# Mutating a nanobody against Roseomonas marmotae Cas2

The surface this nanobody covers has three parts: one face of a helix, the edge of a β-strand beside it, and a loop rich in charged residues. It belongs to the CRISPR-associated endonuclease Cas2 of Roseomonas marmotae. All structures and effects on binding described here are computed predictions, not measurements.

Target sequence: MYVLITYDVEARRTRRFHKLLSRYLVQEQNSVFGGEMTNATLLRLHRELAKIARDDDRVFQVIAENRHNVAVSLLCKSDTNATLRNVAHDHHIKNNMVL

Starting nanobody: QVQLQESGGGLVQAGGSLRLSCAASGNFYYPNPVGWYRQAPGKERELVASINPLGNTYYADSVKGRFTISRDNAKNTVYLQMNSLKPEDTAVYYCAASLRIIFNPRLFYESDVDYWGQGTQVTVSS

Here is the predicted structure of the unmutated complex.
């Protein structure tokens, strides 16, 4: 399955979330992580997230059962006045983030 | 796109039992948090029970000990077993799901809900 996770926590706590998620997923942006995993691996990640999260934290999670049903892309500008551009993600080939 | 379909509602005498089901379709997929809300006539909608991805559960005080929430990931379905039903349990019951990981299922607020079912009527007669 493909999983996208994003978090919005206090700045002083972001490092722990970043370190944890980097063991399982590819960082797409600050606080945005995506990649393929099994249900068993996702449950392990949830248990570890619960150890560092506060009760009132919210962590967004999007799951696609089949990675081929989604497309993942980044929209970027080359400079301050440039039009947004769709940048192909190099992870499409190996880790595939079709989502 | 994503649909939550409730079933299992109906008319039952006080002291009876019902089991509600919430089947998810489309691209909605476990292990998302799921809750059951209910709304009686003239009242605000209230959270009855919830379950998070870790299997932790919450129950409102009014149903604690009588209702049980459970999940079947293979069928992509959540259940609410309702025992010892009372006339006060009469309401439309709604399945609710969130895209957020909710670590304390007591804190599953309406503002967290991304998908609602259409509702199923439960009527408990005296």
């Amino acid at each position: 399955m493909y999983v996208l996770i994003t978090y919005d926590v206090e700045a002083r706590r972001t490092r722990r979330f970043h370190k944890l998620l980097s063991r399982y997923l590819v960082q797409e942006q600050n606080s945005v992580f995506g990649g393929e995993m099994t249900n068993a691996t996702l449950l392990r990640l949830h248990r570890e997230l619960a150890k560092i999260a506060r009760d009132d934290d919210r962590v967004f999670q999007v799951i696609a059962e089949n990675r081929h049903n989604v497309a993942v892309s980044l929209l970027c500008k080359s400079d301050t006045n440039a039009t947004l551009r769709n940048v192909a993600h190099d992870h499409h080939i190996k880790n595939n983030m079709v989502l | 796109q994503v649909q939550l379909q409730e079933s299992g509602g109906g008319l039952v005498q006080a002291g009876g039992s019902l089991r509600l089901s919430c089947a998810a379709s489309g691209n909605f997929y476990y292990p998302n948090p799921v809750g059951w809300y209910r709304q009686a006539p003239g009242k605000e909608r209230e959270l009855v029970a919830s379950i998070n991805p870790l299997g932790n559960t919450y129950y409102a005080d009014s149903v604690k000990g009588r209702f049980t929430i459970s999940r079947d990931n293979a069928k992509n379905t959540v259940y609410l077993q309702m025992n010892s039903l009372k006339p006060e349990d009469t309401a439309v019951y709604y399945c609710a799901a969130s895209l957020r990981i909710i670590f304390n299922p007591r804190l599953f607020y309406e503002s967290d809900v991304d998908y609602w079912g259409q509702g199923t009527q439960v009527t408990v007669s005296s």

On the target, the helix presents N39, L42, L43, H46, R47, L49 and A50, the loop runs from A53 to V59, and the strand carries F60, Q61, I63 and A64. Numbering is sequential along each chain, with no antibody scheme. Each design is made from, and compared with, the best so far, called the working design.

## Design 1: L54G/L99F

Q: Binder L54 in CDR2 rests on target H46 and R47. Binder L99 in CDR3 lies against target F60 and shares a backbone hydrogen bond with Q61. Does L54G/L99F strengthen or weaken the complex?

A: It greatly weakens the predicted complex, and the binder has no reliable placement. Glycine may uncover the helix, or phenylalanine may fit the strand poorly; this pair cannot separate the two.

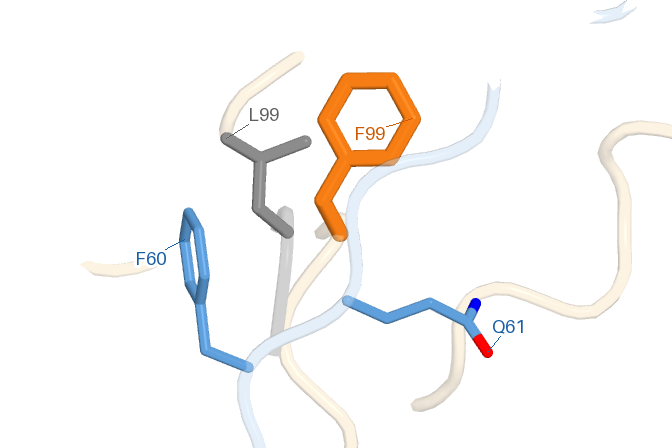
Binder L99F beside target F60 and Q61, with the old side chain gray, the new one orange and target residues blue. Here and below, any dashes link polar atoms that lie close in one sampled model; the text follows the consensus of the predictions, so the two can differ.

## Design 2: F103L

Q: Binder F103 in CDR3 nestles among target L49, A50, A53, D57 and V59, where helix meets loop. Does the F103L variant bind less well than the working design?

A: Yes, it is predicted to bind far less well, with no dependable pose. Leucine keeps the hydrophobic character, so the ring's size and flat shape probably matter.

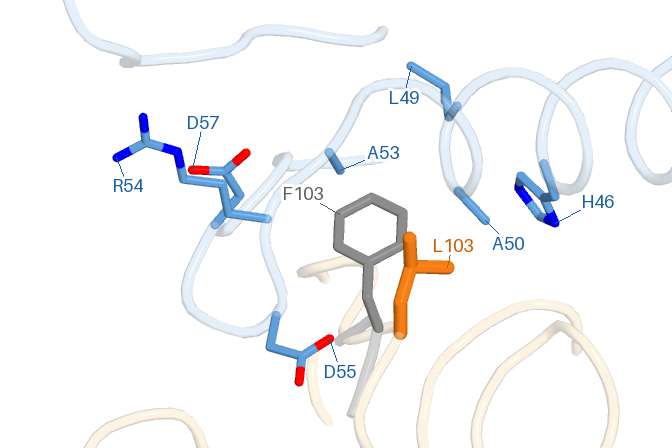
Binder F103L, overlaid on the earlier pose, near target L49, A50, A53 and D57.

## Design 3: R100L/I102G/F103V

Q: In the binder's CDR3, R100 contacts target R58 and F60, I102 contacts target R58, and F103 occupies the helix–loop pocket. Does R100L/I102G/F103V damage binding?

A: It does; predicted binding suffers badly, and the new contacts are uncertain. Valine plausibly underfills the pocket, though the other two mutations may add to the loss.

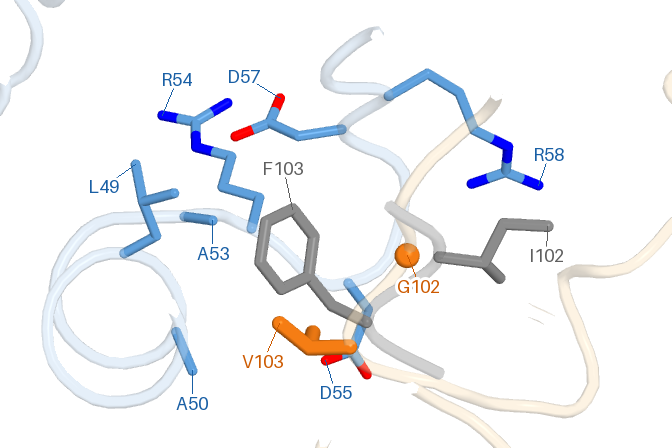
Binder F103V and I102G, overlaid on the earlier pose, near target L49, A50, A53 and R58.

## Design 4: I102W

Q: Binder I102 leans on R58 in the target's loop. True or false: with I102W, the binder no longer binds as well as the working design.

A: True; modelled binding is much poorer, and no clear arrangement emerges. The bulky indole may crowd the target loop or reshape CDR3.

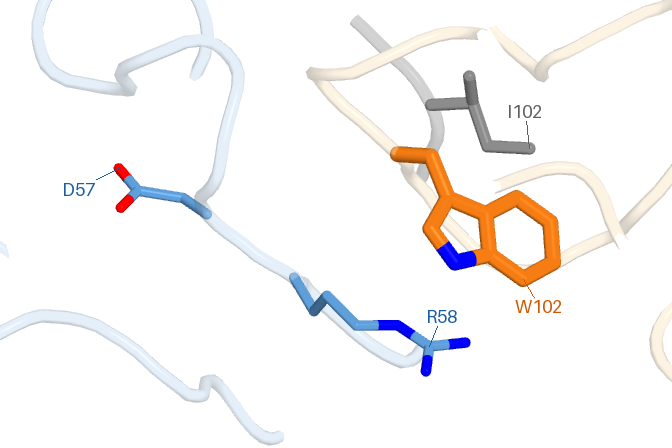
Binder I102W beside target D57 and R58.

## Design 5: L107N/D112E

Q: In CDR3, binder L107 covers target D55 and D56 and makes a backbone hydrogen bond to R58, while binder D112 forms a salt bridge with that arginine. How does L107N/D112E compare with the working design in affinity?

A: It falls far short in predicted affinity and cannot be placed reliably. Asparagine gives up a nonpolar surface, and glutamate keeps the charge but lengthens its reach. Either could upset the fit around target R58.

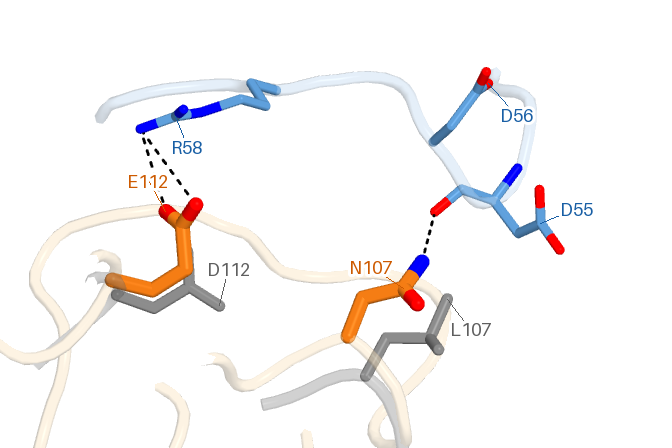
Binder L107N and D112E with target D55, D56 and R58.

## Design 6: Y29R/N32S

Q: In CDR1, binder Y29 grazes target N39, and binder N32 brushes target Q61 and I63. How does Y29R/N32S alter recognition of the target?

A: Predicted recognition worsens, and the pose becomes uncertain. Such light original contacts do not explain the loss.

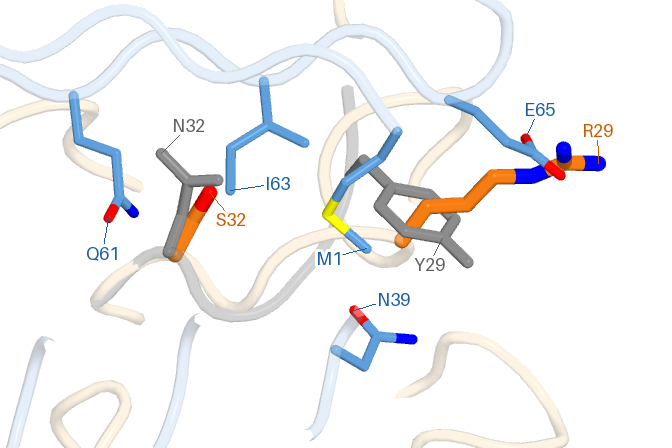
Binder Y29R and N32S, overlaid on the earlier pose, near target N39, Q61 and I63.

## Design 7: N27D/Y29F/I101M

Q: In the binder's CDR1, N27 has no stable partner and Y29 skims target N39. Binder I101 in CDR3 lies across target V59 and Q61, pairing backbones with V59. Does N27D/Y29F/I101M strengthen or weaken the complex?

A: It sharply weakens the modelled complex, leaving no trustworthy pose. Trading a β-branched isoleucine for flexible methionine might loosen the backbone pairing, but that mutation is not isolated.

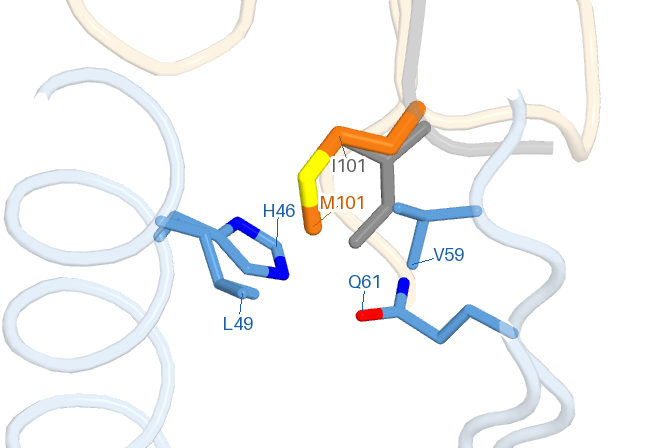
Binder I101M among target H46, L49, V59 and Q61.

## Design 8: Y29H/Y30A/L107A

Q: Binder Y29 and Y30 lightly touch target N39 and I63, respectively, and binder L107 meets target D55, D56 and R58. Does Y29H/Y30A/L107A bind less well than the working design?

A: Yes, far less well in the prediction, with its placement unresolved. As in design 5, the leucine that covers the target loop is gone, although the CDR1 mutations could also be responsible.

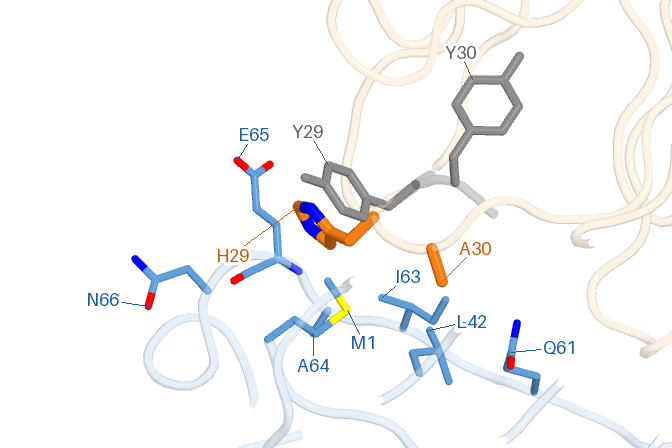
Binder Y29H and Y30A, overlaid on the earlier pose, near target M1, L42 and I63.

## Design 9: R100N/F103I

Q: Binder R100 lies along target R58 and F60, and binder F103 fills the pocket by target L49 and V59. Does R100N/F103I damage binding?

A: It does; computed binding drops steeply, and no firm contacts can be assigned. Isoleucine, like leucine and valine, may be a poor substitute for the ring, though R100N could contribute.

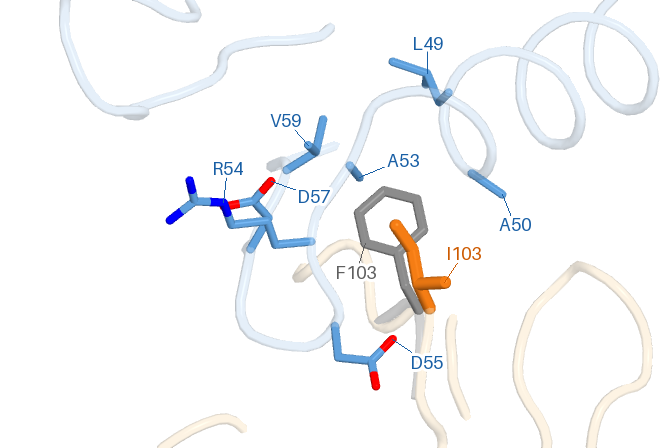
Binder F103I, overlaid on the earlier pose, near target L49, A50, A53 and V59.

## Design 10: N27L/L99T

Q: Binder N27 makes no lasting contact, while binder L99 meets target F60 and Q61. True or false: with N27L/L99T, the binder no longer binds as well as the working design.

A: True; it is expected to bind less well, and its pose is unsettled. Small, polar threonine may suit the surface by target F60 poorly, but N27L cannot be excluded.

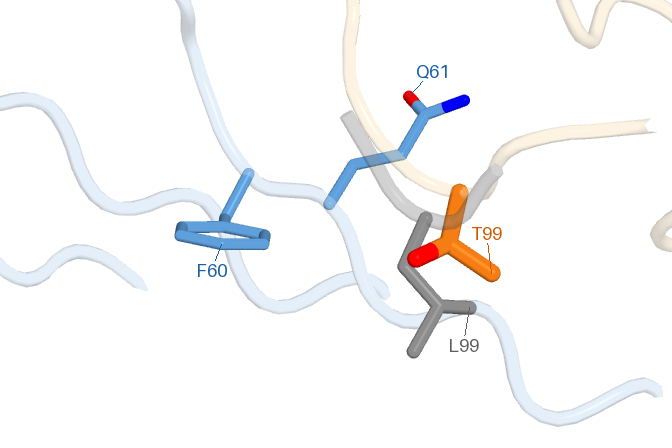
Binder L99T beside target F60 and Q61.

## Design 11: L99F/R100Y

Q: Binder L99 touches target F60 and bonds to the Q61 backbone, and binder R100 rests on target R58 and F60. How does L99F/R100Y compare with the working design in affinity?

A: Its predicted affinity is a close match, so the starting nanobody remains the working design. Binder F99 keeps the backbone bond but loses the packing against target F60, while Y100 touches the same residues as the arginine. These positions appear to accept aromatics together, which points toward L54G as the problem in design 1, unless R100Y compensates here.

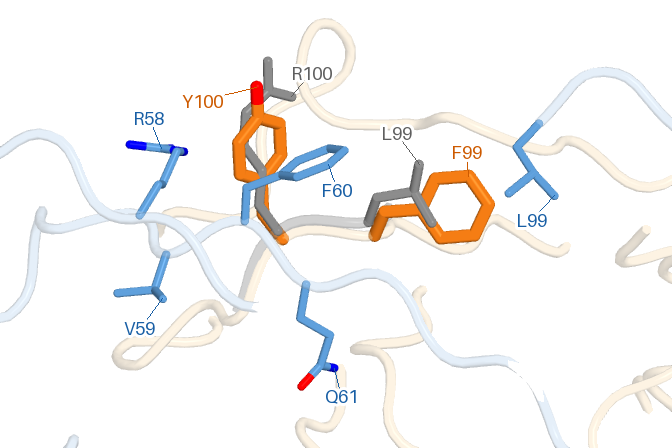
Binder R100Y and L99F along target R58, V59, F60 and Q61.

## Design 12: Y30Q/P31F

Q: In CDR1, binder Y30 just reaches target I63, and binder P31 sits against target L42, H46 and I63. How does Y30Q/P31F alter recognition?

A: Predicted recognition improves, and both mutations enter the working design. Binder Q30 only grazes target N39, but F31 spreads over target M1, N39, L42, L43 and I63, with a backbone hydrogen bond to Q61. Covering this largely hydrophobic patch is a likely benefit, though neither mutation is tested alone.

Elsewhere, binder R100 moves near the like charge of target R58. Binder I102 loses its packing and L107 its hydrogen bond with that arginine, and binder F103 loses target D57.

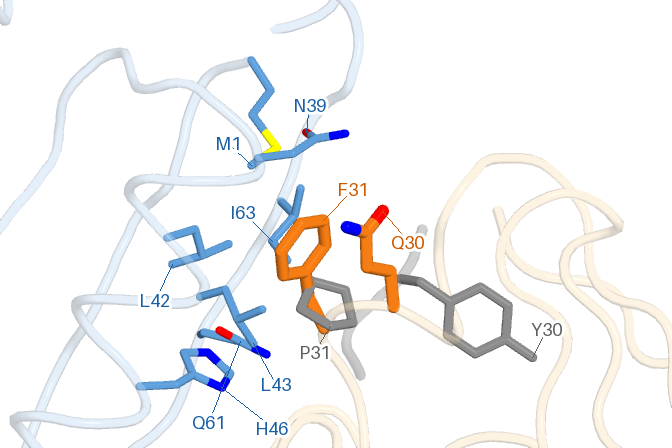
Binder P31F and Y30Q with target M1, N39, L42, L43 and I63.

## Design 13: L54K

Q: Binder L54 lies on H46 and R47 of the target's helix. Does L54K strengthen or weaken the complex?

A: It weakens the predicted complex severely, and no convincing pose remains. Lysine puts a positive charge where a nonpolar side chain meets target R47, so repulsion and lost packing are both plausible.

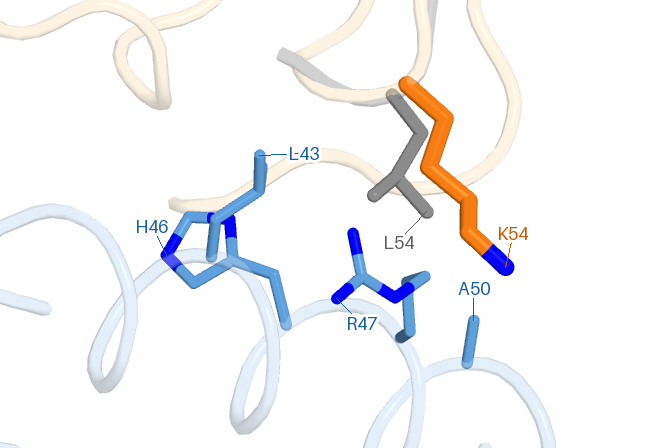
Binder L54K, overlaid on the earlier pose, near target L43, H46, R47 and A50.

## Design 14: L54I/F103G

Q: Binder L54 contacts target H46 and R47, and binder F103 now contacts target L49, A50, A53 and V59. Does L54I/F103G bind less well than the working design?

A: Yes, modelled binding is far weaker and the placement doubtful. Glycine would leave the pocket empty, which could mask any effect of L54I.

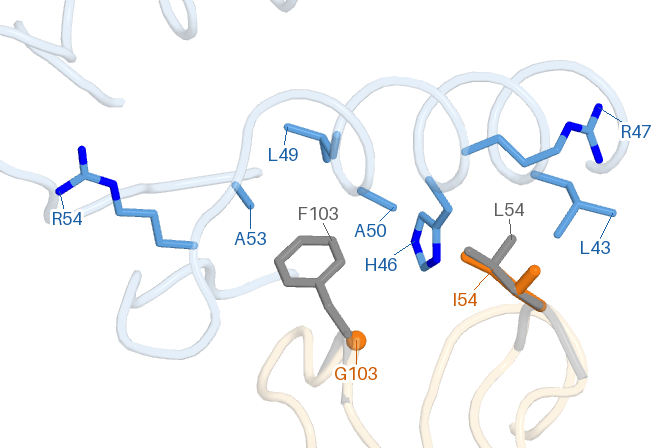
Binder F103G and L54I, overlaid on the earlier pose, near target H46, R47, L49 and A53.

## Design 15: N32Y

Q: Binder N32 makes only glancing contact with Q61 and I63 on the target's strand. Does N32Y damage binding?

A: It doesn't; predicted binding improves greatly, and N32Y joins the working design. The tyrosine still only brushes those residues, but binder F28 now settles on target I63, A64 and E65. Binder N27 loses a backbone hydrogen bond to target E65, and the charge of binder R100 is no longer close to target R58. The benefit may be indirect, with tyrosine positioning CDR1 along the strand.

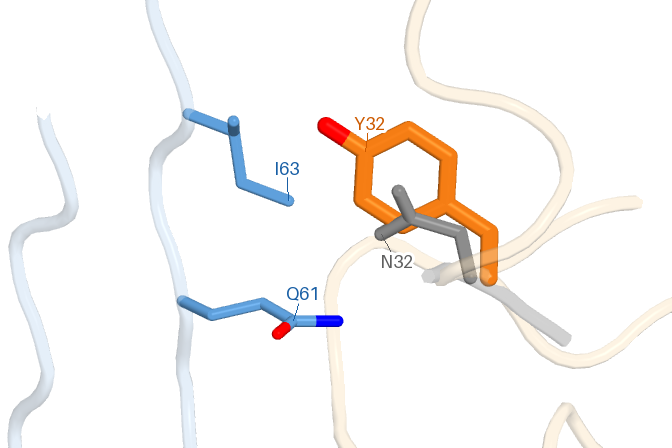
Binder N32Y beside target Q61 and I63.

## Design 16: F103Y

Q: Binder F103 now touches target L49, A50, A53, D57 and V59. True or false: with F103Y, the binder no longer binds as well as the working design.

A: True; it is predicted to bind far less well. The tyrosine keeps target L49, A50 and A53 but loses D57 and V59, suggesting that the pocket accommodates a hydroxyl poorly. Binder F28 also loses its new contacts, although binder N27 regains its bond to target E65 and binder Y32 hydrogen-bonds to the target backbone at Q61 and I63.

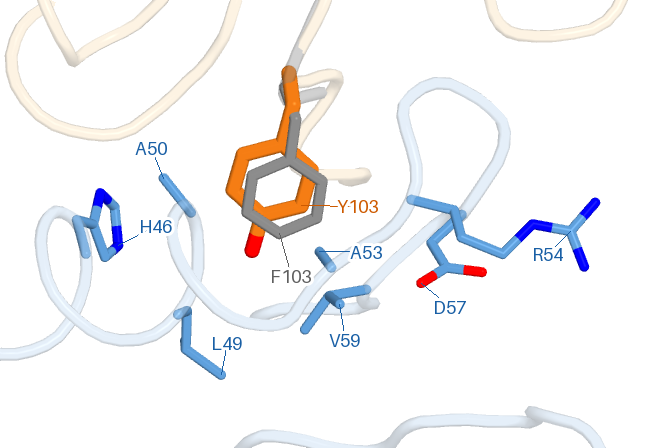
Binder F103Y among target L49, A50, A53, D57 and V59.

## Design 17: Y29F/P53S/N56D

Q: Binder P53 in CDR2 rests on target H46, while binder Y29 in CDR1 and N56 in CDR2 have no consistent partners. How does Y29F/P53S/N56D compare with the working design in affinity?

A: It outperforms it in predicted affinity, and all three mutations are kept. Binder S53 hydrogen-bonds to target H46, while binder F29 and D56 remain without stable contacts. Binder Y109 comes to rest on target R58 as I102 leaves it. Pairing a hydroxyl with the histidine may explain the gain, but no mutation is isolated.

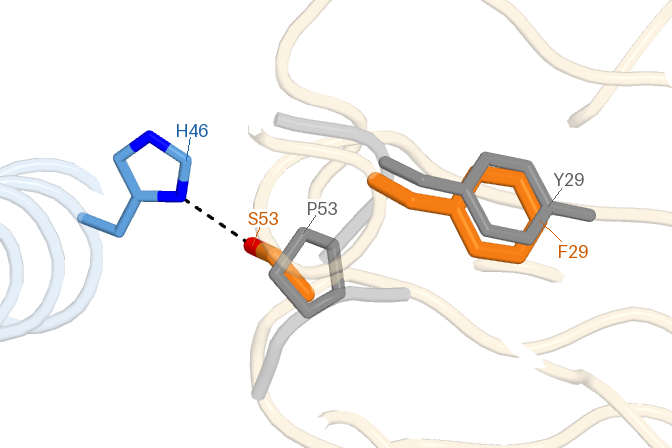
Binder P53S and Y29F, shown with target H46.

## The resulting nanobody

Design 17 is the best overall. It carries Y29F/Y30Q/P31F/N32Y/P53S/N56D, has a confidently modelled interface, and is predicted to bind far better than the start.

Final sequence: QVQLQESGGGLVQAGGSLRLSCAASGNFFQFYPVGWYRQAPGKERELVASINSLGDTYYADSVKGRFTISRDNAKNTVYLQMNSLKPEDTAVYYCAASLRIIFNPRLFYESDVDYWGQGTQVTVSS

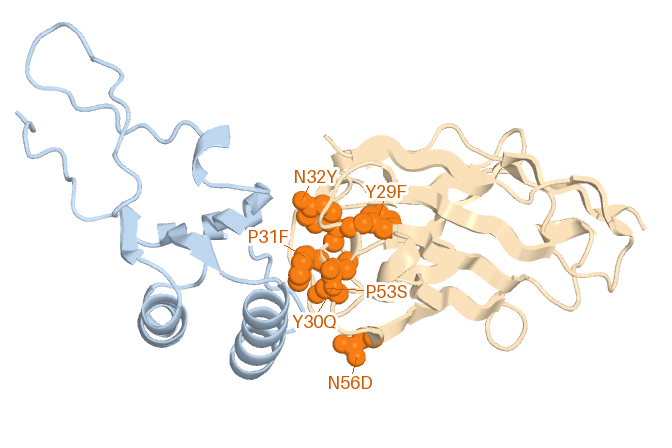
The whole final complex, with the target pale blue, the binder pale orange and side chains that differ from the start as orange spheres.

## What this target wants from a binder

The predictions favor phenylalanine at binder position 103, in the pocket between the target's helix and loop. Leucine or tyrosine alone is very costly there, and every combination that removes the ring also fares badly.

Across the target's helix and strand, they favor an aromatic CDR1, with binder F28 and F31 covering the surface around target I63. Binder Y32 is the one gain traced to a single mutation. By target H46 and R47, the best design keeps nonpolar L54 and offers a small hydrogen-bonding serine at 53.

In CDR3, the favored design retains binder L99 and I101 for packing and backbone hydrogen bonds, N104 and L107 against the target's acidic loop, and D112 for the salt bridge to target R58. Binder positions 99 and 100 tolerate an aromatic pair without gain.

The predictions argue against lysine at binder position 54 and tryptophan at 102. They also discourage replacing binder I101, L107 or D112, though that evidence comes only from combined mutations.